# Editing a minibinder against a thioredoxin-like protein

The target is a thioredoxin-like fold domain-containing protein from Bacteroidales.

Target sequence: MKYLKYFLLAGIVLITSSSYTTGTSKVSEGIYPGNLMPDLKLENEEGSKLDLKYLRGVKVLVNFWAAYDADSHMKNVLLWNALKKEKNPLVMVSVAFDRNKAVFEKTLSMDGIDKAYQFLDMNGNDSEIYQKYQLGKGFKNYLIDENGVIIAMNLTPARLNEILENETL

Starting binder sequence: MSKRERRRRIVRKARKLRPLFDEEEARAYERYLERLAEREDDDDDDEYLEVMERFLKGFGVDVD

Predicted structure:
């Protein structure tokens, strides 16, 4: 009966390990690390739609910016260029808040960025998204995990590269 | 030319783009240009300035 001891011991470890699962905890919706990021329903100028909740299964970098905001504009370019170089399955989604569609379109063209995941909210500071994420206090970015949970925010290109190399936060 | 001089030149020329923006956007744009002009040299200034120069050129502003 030598193996009966190992079977009972393995059973005990499984029971104690299964009592610690993040799956039993309810994740609150919010805009800070540890929160489930509120859903984004976006449509690009070509009519293609993106619903953030349908990107579960991959990590997503969500970036908020505007051409009138040089710092966030620069980050949109530099973060996109960093991800383009990597073989990581991370998706970048950007939302701009410029009220002039022609400014948005020409800015992306000069930046050399693929429009597929670049969205425009023409409501600007009246946008529900703009207000919900408190973007009047500064544009932000968010890294969300495969379950839609915010794991980091306000990444620089250097910090993003560090994360991509180590796969840790 | 120093990065400070290059940055200040970009800021001066970037003010020409104010008409692209509505009143609220233009005020935010001016605040960012003022901060950019006062920024200390170092960090990733070259990449930042290259993005701004392409932006200006795209809207017809010469950045010589």
């Amino acid at each position: 009966m030598k193996y009966l001891k190992y079977f009972l011991l393995a059973g005990i470890v499984l029971i104690t390990s299964s009592s610690y699962t993040t799956g039993t905890s309810k994740v609150s919706e919010g805009i800070y690390p540890g929160n489930l990021m509120p859903d984004l329903k976006l449509e690009n100028e070509e009519g293609s739609k993106l619903d953030l909740k349908y990107l579960r299964g991959v990590k997503v970098l969500v970036n908020f910016w505007a051409a009138y905001d040089a710092d966030s504009h620069m980050k949109n370019v530099l973060l996109w260029n960093a991800l383009k170089k990597e073989k990581n399955p991370l998706v970048m989604v950007s939302v701009a808040f410029d009220r002039n569609k022609a400014v948005f379109e020409k800015t992306l063209s000069m930046d050399g960025i693929d429009k597929a995941y670049q969205f425009l909210d023409m409501n600007g500071n009246d946008s529900e998204i703009y207000q919900k994420y408190q973007l009047g206090k500064g544009f932000k970015n968010y890294l969300i995990d495969e379950n839609g949970v915010i794991i980091a925010m306000n990444l620089t290109p250097a910090r993003l590269n560090e994360i991509l190399e180590n796969e840790t936060l | 030319m120093s990065k400070r001089e290059r940055r200040r030149r970009i800021v001066r020329k970037a003010r020409k783009l104010r008409p692209l923006f509505d009143e609220e956007e233009a005020r935010a744009y001016e605040r960012y240009l003022e901060r950019l002009a006062e920024r200390e040299d170092d960090d990733d200034d070259d990449e930042y300035l290259e993005v701004m120069e392409r932006f200006l050129k795209g809207f017809g502003v010469d950045v010589d």

All structures and changes in binding described here are predictions, not measurements.

## 1. E47H

What is the binder edit E47H predicted to do to the strength of the complex?

It weakens the modelled complex, so the parent (the best design so far) remains the starting sequence. In the binder's third helix, Glu47 and its histidine replacement both rest against target Leu78. A negative charge is lost, but the contacts do not explain the decline.

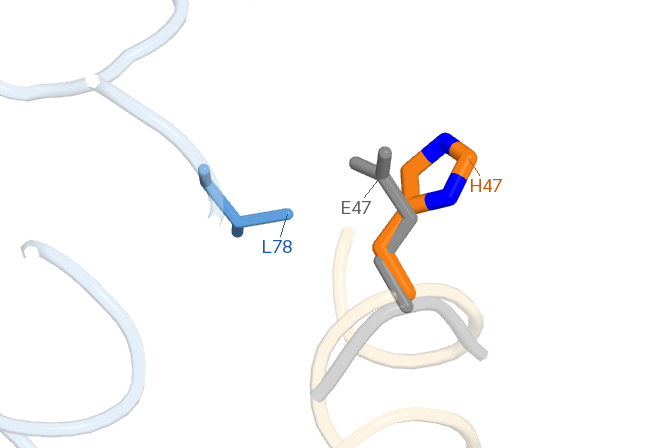
E47H beside target Leu78, with the old side chain in gray, the new one in orange and the target in blue. Each close-up shows one of several predicted models, with close polar atoms joined by dashes; the discussion ignores those that don't recur across predictions.

## 2. A28M

What is A28M likely to do to binding?

Likely nothing, and the parent stays. Alanine and methionine both meet target Tyr68 from the binder's second helix, while binder Tyr32 trades target Asp69 for Ala70 and Asp71. There seems to be room for a longer side chain, but no reward.

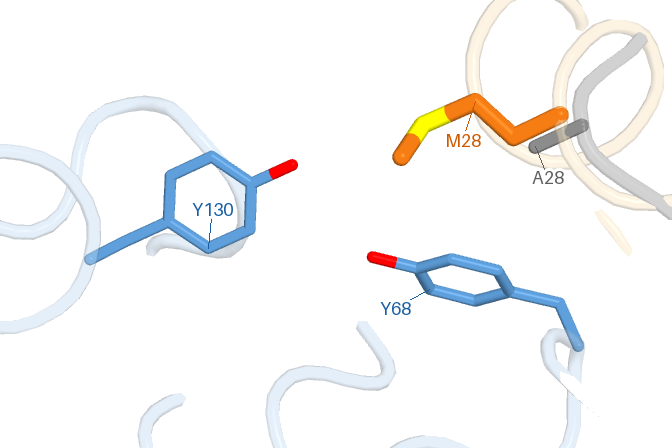
A28M with target Tyr68 and Tyr130.

## 3. E25K

How is the E25K design expected to bind compared with the parent?

It is predicted to bind far more weakly and is dropped. Binder Glu25, in the second helix, lies against target Tyr68 and Arg99 and hydrogen-bonds to the Arg99 backbone. Lysine might seem a better neighbour for the target's nearby Asp98, yet the design has no reliable placement. This parent may depend on glutamate's contacts.

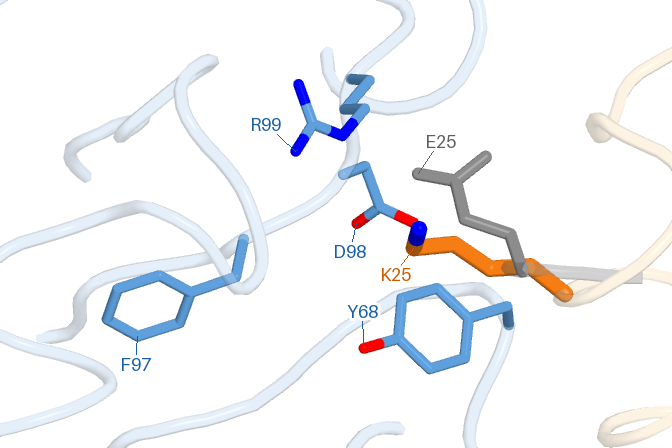
E25K with target Tyr68, Phe97, Asp98 and Arg99.

## 4. E24D

What does E24D do to the computed strength of the complex?

Nothing notable, so the parent stands. Glu24, in the binder's second helix, forms a salt bridge with target Arg99 and a hydrogen bond with target Asn125. The shorter aspartate only grazes Asn125. Those bonds appear dispensable, perhaps because binder Asp22 also pairs with Arg99.

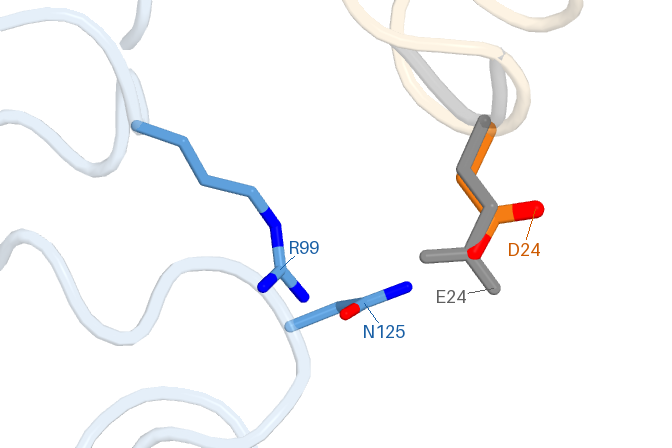
E24D with target Arg99 and Asn125.

## 5. E25D

What is the likely effect of E25D on binding?

Predicted binding falls sharply, and Glu25 stays. The binder's aspartate keeps the contact with target Tyr68 and the bond to the Arg99 backbone, but no longer packs against Arg99. New links from binder Leu20 to target Asn100 and binder Arg39 to target Asp71 do not compensate. With charge unchanged, reach seems to matter in this parent.

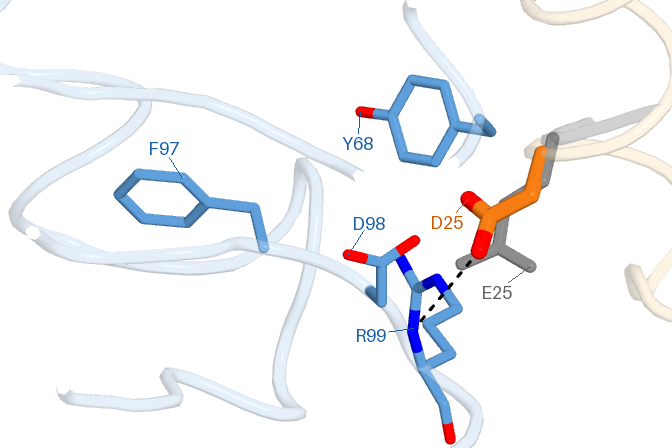
E25D with target Tyr68, Phe97, Asp98 and Arg99.

## 6. F59V

How does the F59V design compare with the parent in predicted binding?

It comes out far weaker and is discarded. Phe59, in the binder's third helix, leans on target Val103 and Lys106. With valine, no dependable bound arrangement emerges. A small branched side chain probably cannot cover the surface that the ring spans.

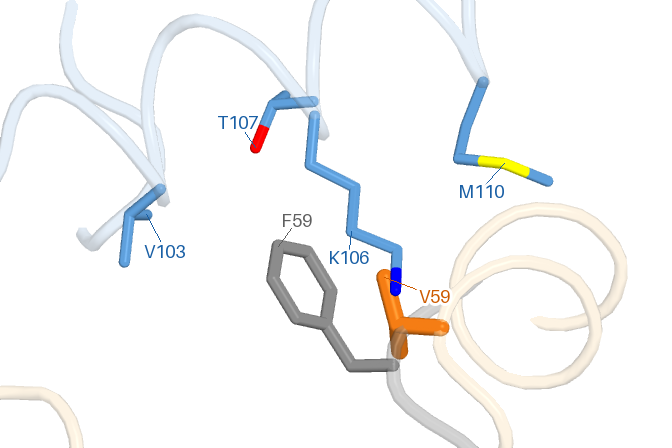
F59V overlaid on the parent's pose, with target Val103, Lys106, Thr107 and Met110.

## 7. E25L

What does E25L do to the strength of the modelled complex?

It weakens it greatly, leaving the parent in place. Leucine offers nonpolar bulk, but its side chain cannot reproduce the hydrogen bond from binder Glu25 to the backbone of target Arg99. That explanation is tentative, since the design's position on the target is uncertain.

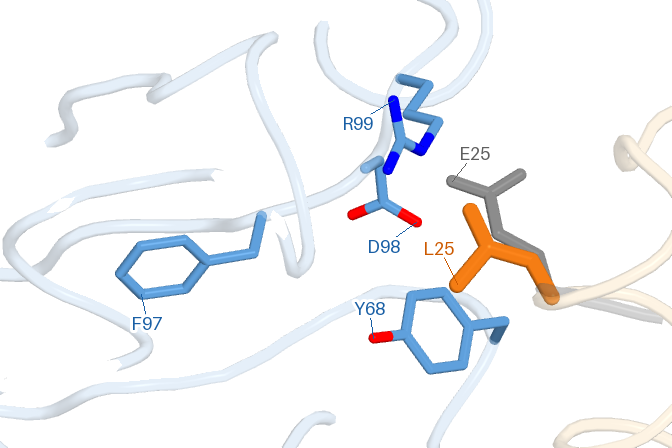
E25L overlaid on the parent's pose, with target Tyr68, Phe97, Asp98 and Arg99.

## 8. E25W

What is E25W likely to do to binding?

Likely diminish it severely, so the edit is not kept. Tryptophan puts a large, uncharged ring system where binder Glu25 fits against target Tyr68 and Arg99. No trustworthy pose results, suggesting that bulk cannot replace glutamate's interactions in this parent.

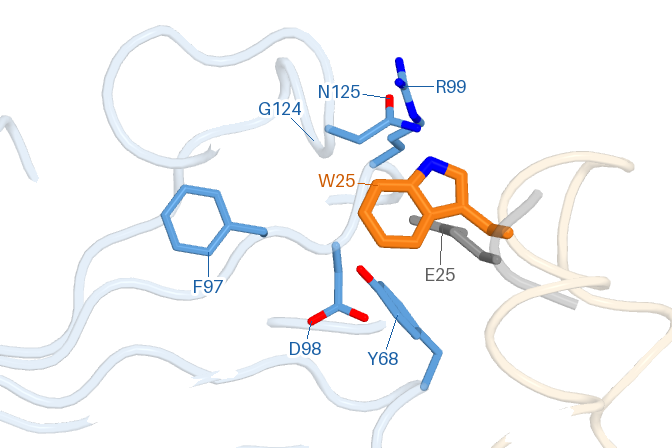
E25W overlaid on the parent's pose, with target residues including Tyr68, Asp98, Arg99 and Asn125.

## 9. L20I

How is the L20I design expected to bind relative to the parent?

It is predicted to bind more tightly and becomes the parent. Leu20, in the binder's first helix, only brushes target Asn100 and Val103, whereas isoleucine settles against Val103. The two side chains are equal in size, so the gain plausibly comes from a branching pattern that better fits this nonpolar neighbour.

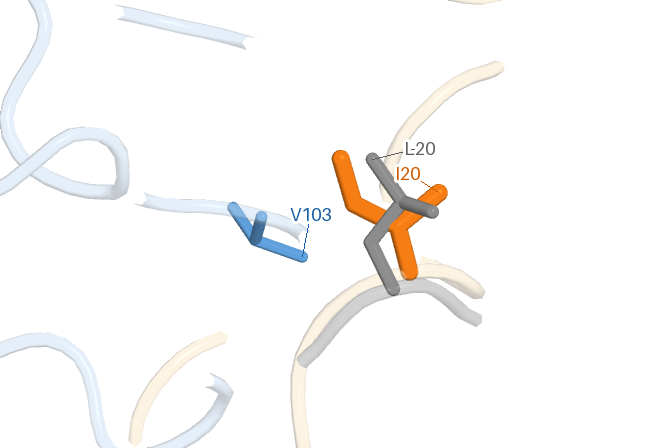
L20I with target Val103.

## 10. L36W

What does L36W do to the predicted strength of the complex?

It strengthens it, and the edit joins L20I in the parent. Both side chains reach from the binder's second helix to target Met74, but tryptophan's broad ring may cover the methionine better. Binder Tyr32 also shifts from target Asp69 to Ala70 and Asp71, although the same shift brings no benefit with A28M.

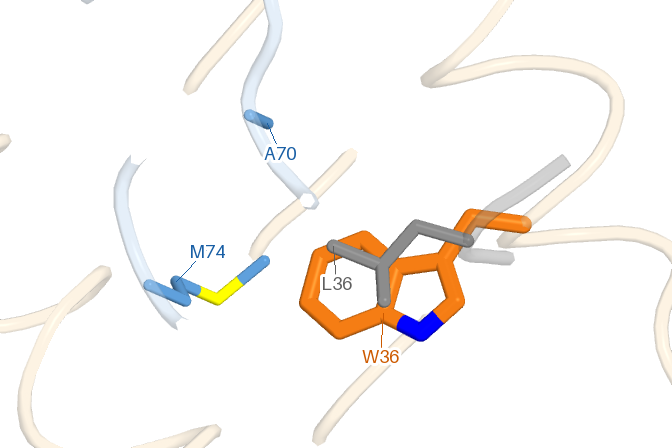
L36W with target Ala70 and Met74.

## 11. F55H

How is F55H likely to affect binding?

It likely reduces it, and the parent is retained. Phe55, in the binder's third helix, touches target Ala67, His73 and Thr107. Histidine loses Ala67, while binder Val51 loses target His73 and binder Phe59 loses target Val103. Despite a new hydrogen bond from binder Arg54 to the backbone of target Met110, the smaller, more polar ring seems to loosen this patch.

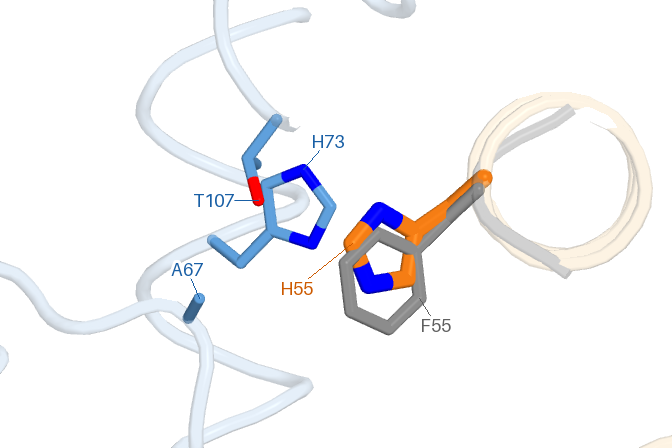
F55H with target Ala67, His73 and Thr107.

## 12. F21W

How does the F21W design's computed binding compare with the parent's?

It is weaker, so Phe21 stays. From a binder loop, phenylalanine nestles against target Ala67 and Tyr68, but tryptophan keeps only Tyr68. A hydrogen bond between binder Glu47 and target Asn81 also disappears. The larger ring may fit this spot less snugly.

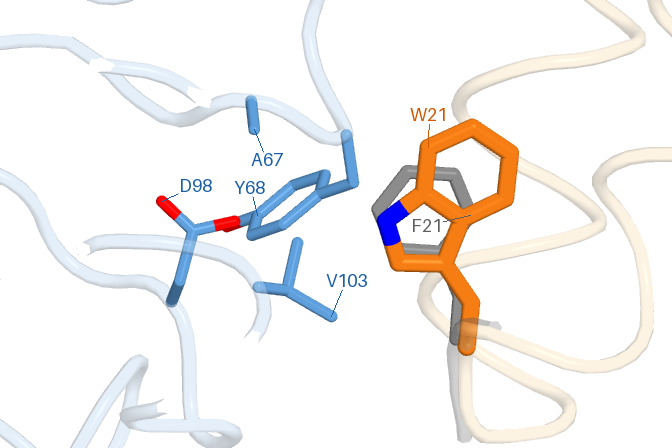
F21W with target Ala67, Tyr68, Asp98 and Val103.

## 13. Y32S

What is Y32S predicted to do to the strength of the complex?

It strengthens the modelled complex and is carried forward with L20I+L36W. Tyr32, in the binder's second helix, rests on target Ala70 and Asp71. Serine contacts target Asp69 and Ala70 and hydrogen-bonds to the Ala70 backbone.

Binder Arg35 and Arg39 gain salt bridges with target Asp69 and Asp71, respectively, and the backbones of binder Tyr29 and target Tyr68 form a hydrogen bond, though binder Glu47 loses its bond to target Asn81. The smaller side chain probably lets the helix sit closer to this acidic stretch.

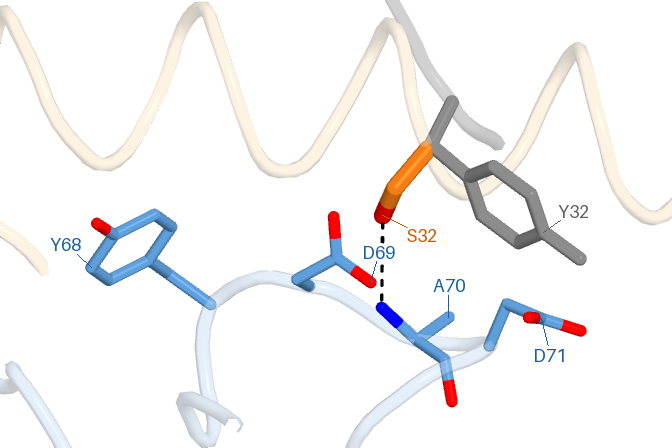
Y32S with target Tyr68, Asp69, Ala70 and Asp71.

## 14. D44Y

What is D44Y likely to do to binding?

Likely very little, and the edit is left behind. Asp44, in a binder loop, touches target Leu78. Tyrosine keeps that contact, reaches target Pro157 and Ala158, and hydrogen-bonds to target Asn161. The contacts do not reveal why this wider footprint brings no gain.

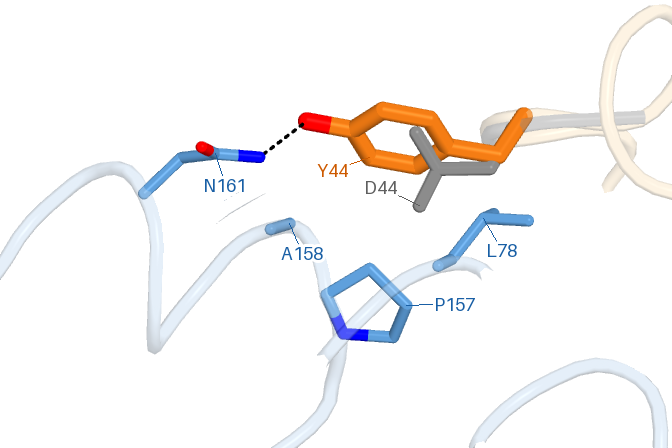
D44Y with target Leu78, Pro157, Ala158 and Asn161.

## 15. S2T

How is the S2T design expected to bind compared with the parent?

It is predicted to bind about as well, so the parent is unchanged. Position 2 lies in a loop at the binder's N terminus, where neither serine nor the chemically similar threonine makes lasting contact with the target.

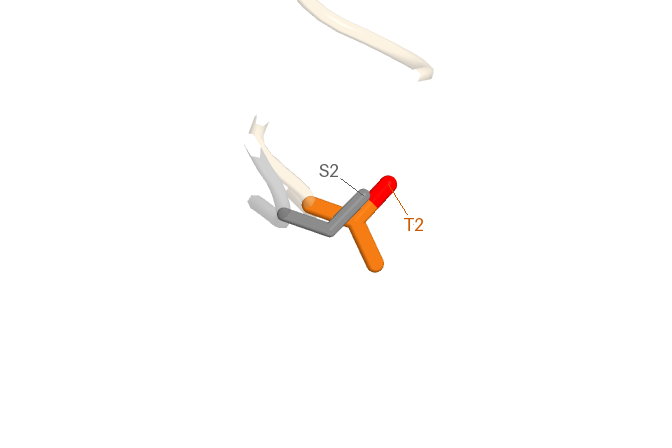
S2T, with no target residue near enough to draw.

## 16. Y48E

What does Y48E do to the computed strength of the complex?

Nothing notable, and Tyr48 is kept. From the binder's third helix, tyrosine lies against target Met74 and Leu78, while glutamate retains only Met74. Neither the aromatic ring nor its contact with Leu78 appears essential.

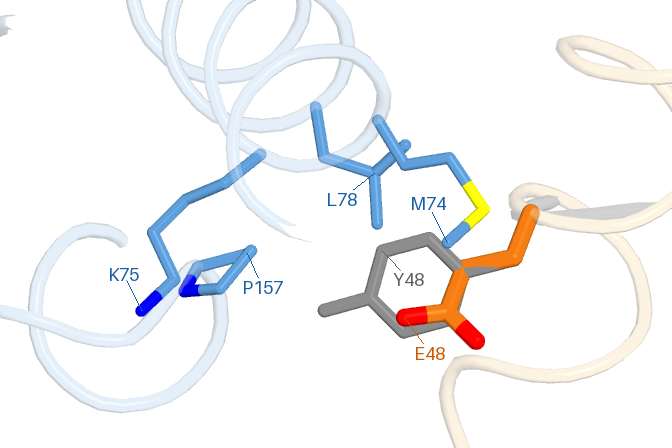
Y48E with target Met74, Lys75, Leu78 and Pro157.

## 17. V51A

What is the likely effect of V51A on binding?

Predicted binding drops, and the edit is set aside. Val51, in the binder's third helix, sits against target Met74 and Val77. Alanine only skims Val77, and binder Trp36 also loses Met74. Binder Ser32, Glu47 and Tyr48 gain hydrogen bonds to the target, but these apparently cannot replace the nonpolar packing.

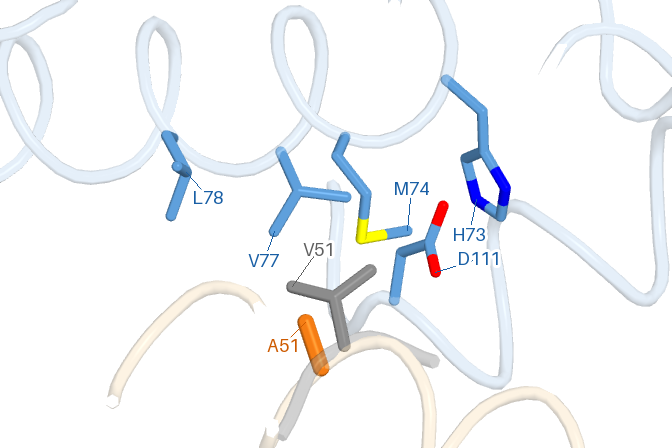
V51A with target His73, Met74, Val77, Leu78 and Asp111.

## 18. E25K

With L20I+L36W+Y32S in place, how is an E25K design expected to bind compared with the parent?

It is predicted to bind about equally well and is not adopted. Binder Lys25 keeps target Tyr68 and exchanges glutamate's contacts with target Arg99 for a hydrogen bond to target Asn125. Binder Asp22 and Glu24 lose their salt bridges to Arg99 as well.

The same edit is very costly in the starting design. The accumulated edits may anchor the binder well enough to tolerate it, though none can be singled out.

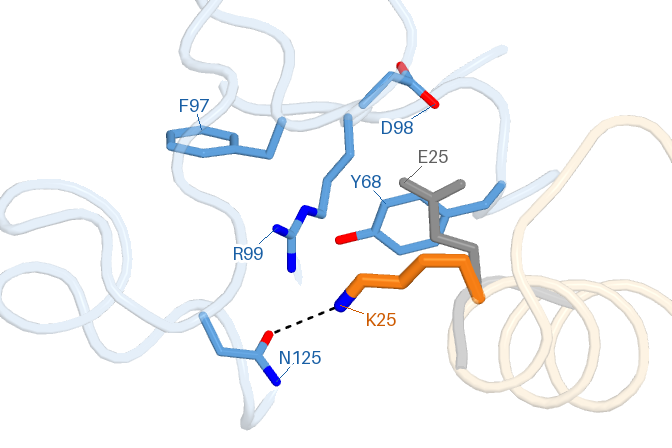
E25K with target Tyr68, Phe97, Asp98, Arg99 and Asn125.

## 19. M52V

What does M52V do to the strength of the modelled complex?

It weakens it, so Met52 stays. Both side chains touch target Met74 from the binder's third helix, but with valine, binder Ser32 no longer packs against target Ala70 and binder Asp44 loses target Leu78. The shorter, branched residue may alter how the helices seat.

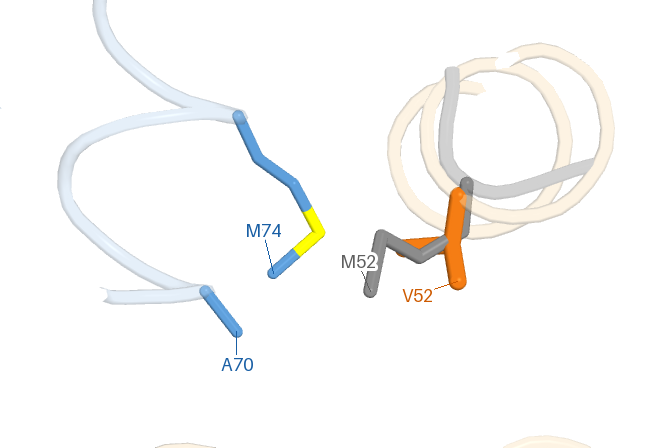
M52V with target Ala70 and Met74.

## What this target wants from a binder

The best design carries L20I+L36W+Y32S. It is predicted to bind far better than the start, and its interface is modelled with confidence.

Final binder sequence: MSKRERRRRIVRKARKLRPIFDEEEARAYERSLERWAEREDDDDDDEYLEVMERFLKGFGVDVD

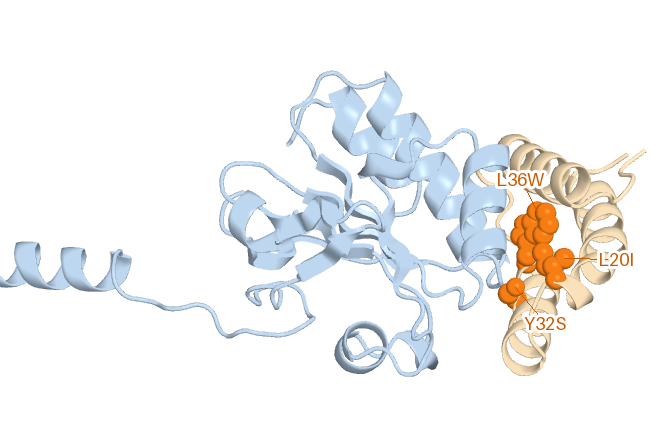
The final complex, with the target pale blue, the binder pale orange and the side chains changed by L20I+L36W+Y32S as orange spheres.

The predictions favor well-fitted nonpolar side chains on two target helices. Binder Trp36, Val51 and Met52 gather around target Met74, while binder Ile20, Phe55 and Phe59 together cover target Val103, Lys106 and Thr107. Beside the target loop at Ala67 and Tyr68, phenylalanine suits binder position 21 better than tryptophan.

Among polar contacts, they favor a small serine at binder position 32, with binder Arg35 and Arg39 facing target Asp69 and Asp71. Glutamate is the safest choice at binder position 25, against target Tyr68 and Arg99: every replacement tried in the starting design fares much worse, although the improved design tolerates lysine.

They disfavor shrinking binder positions 51, 52 or 59, or placing histidine at 47 or 55. The edits tried at binder positions 2, 24, 28, 44 and 48 make little predicted difference, even where they add contacts.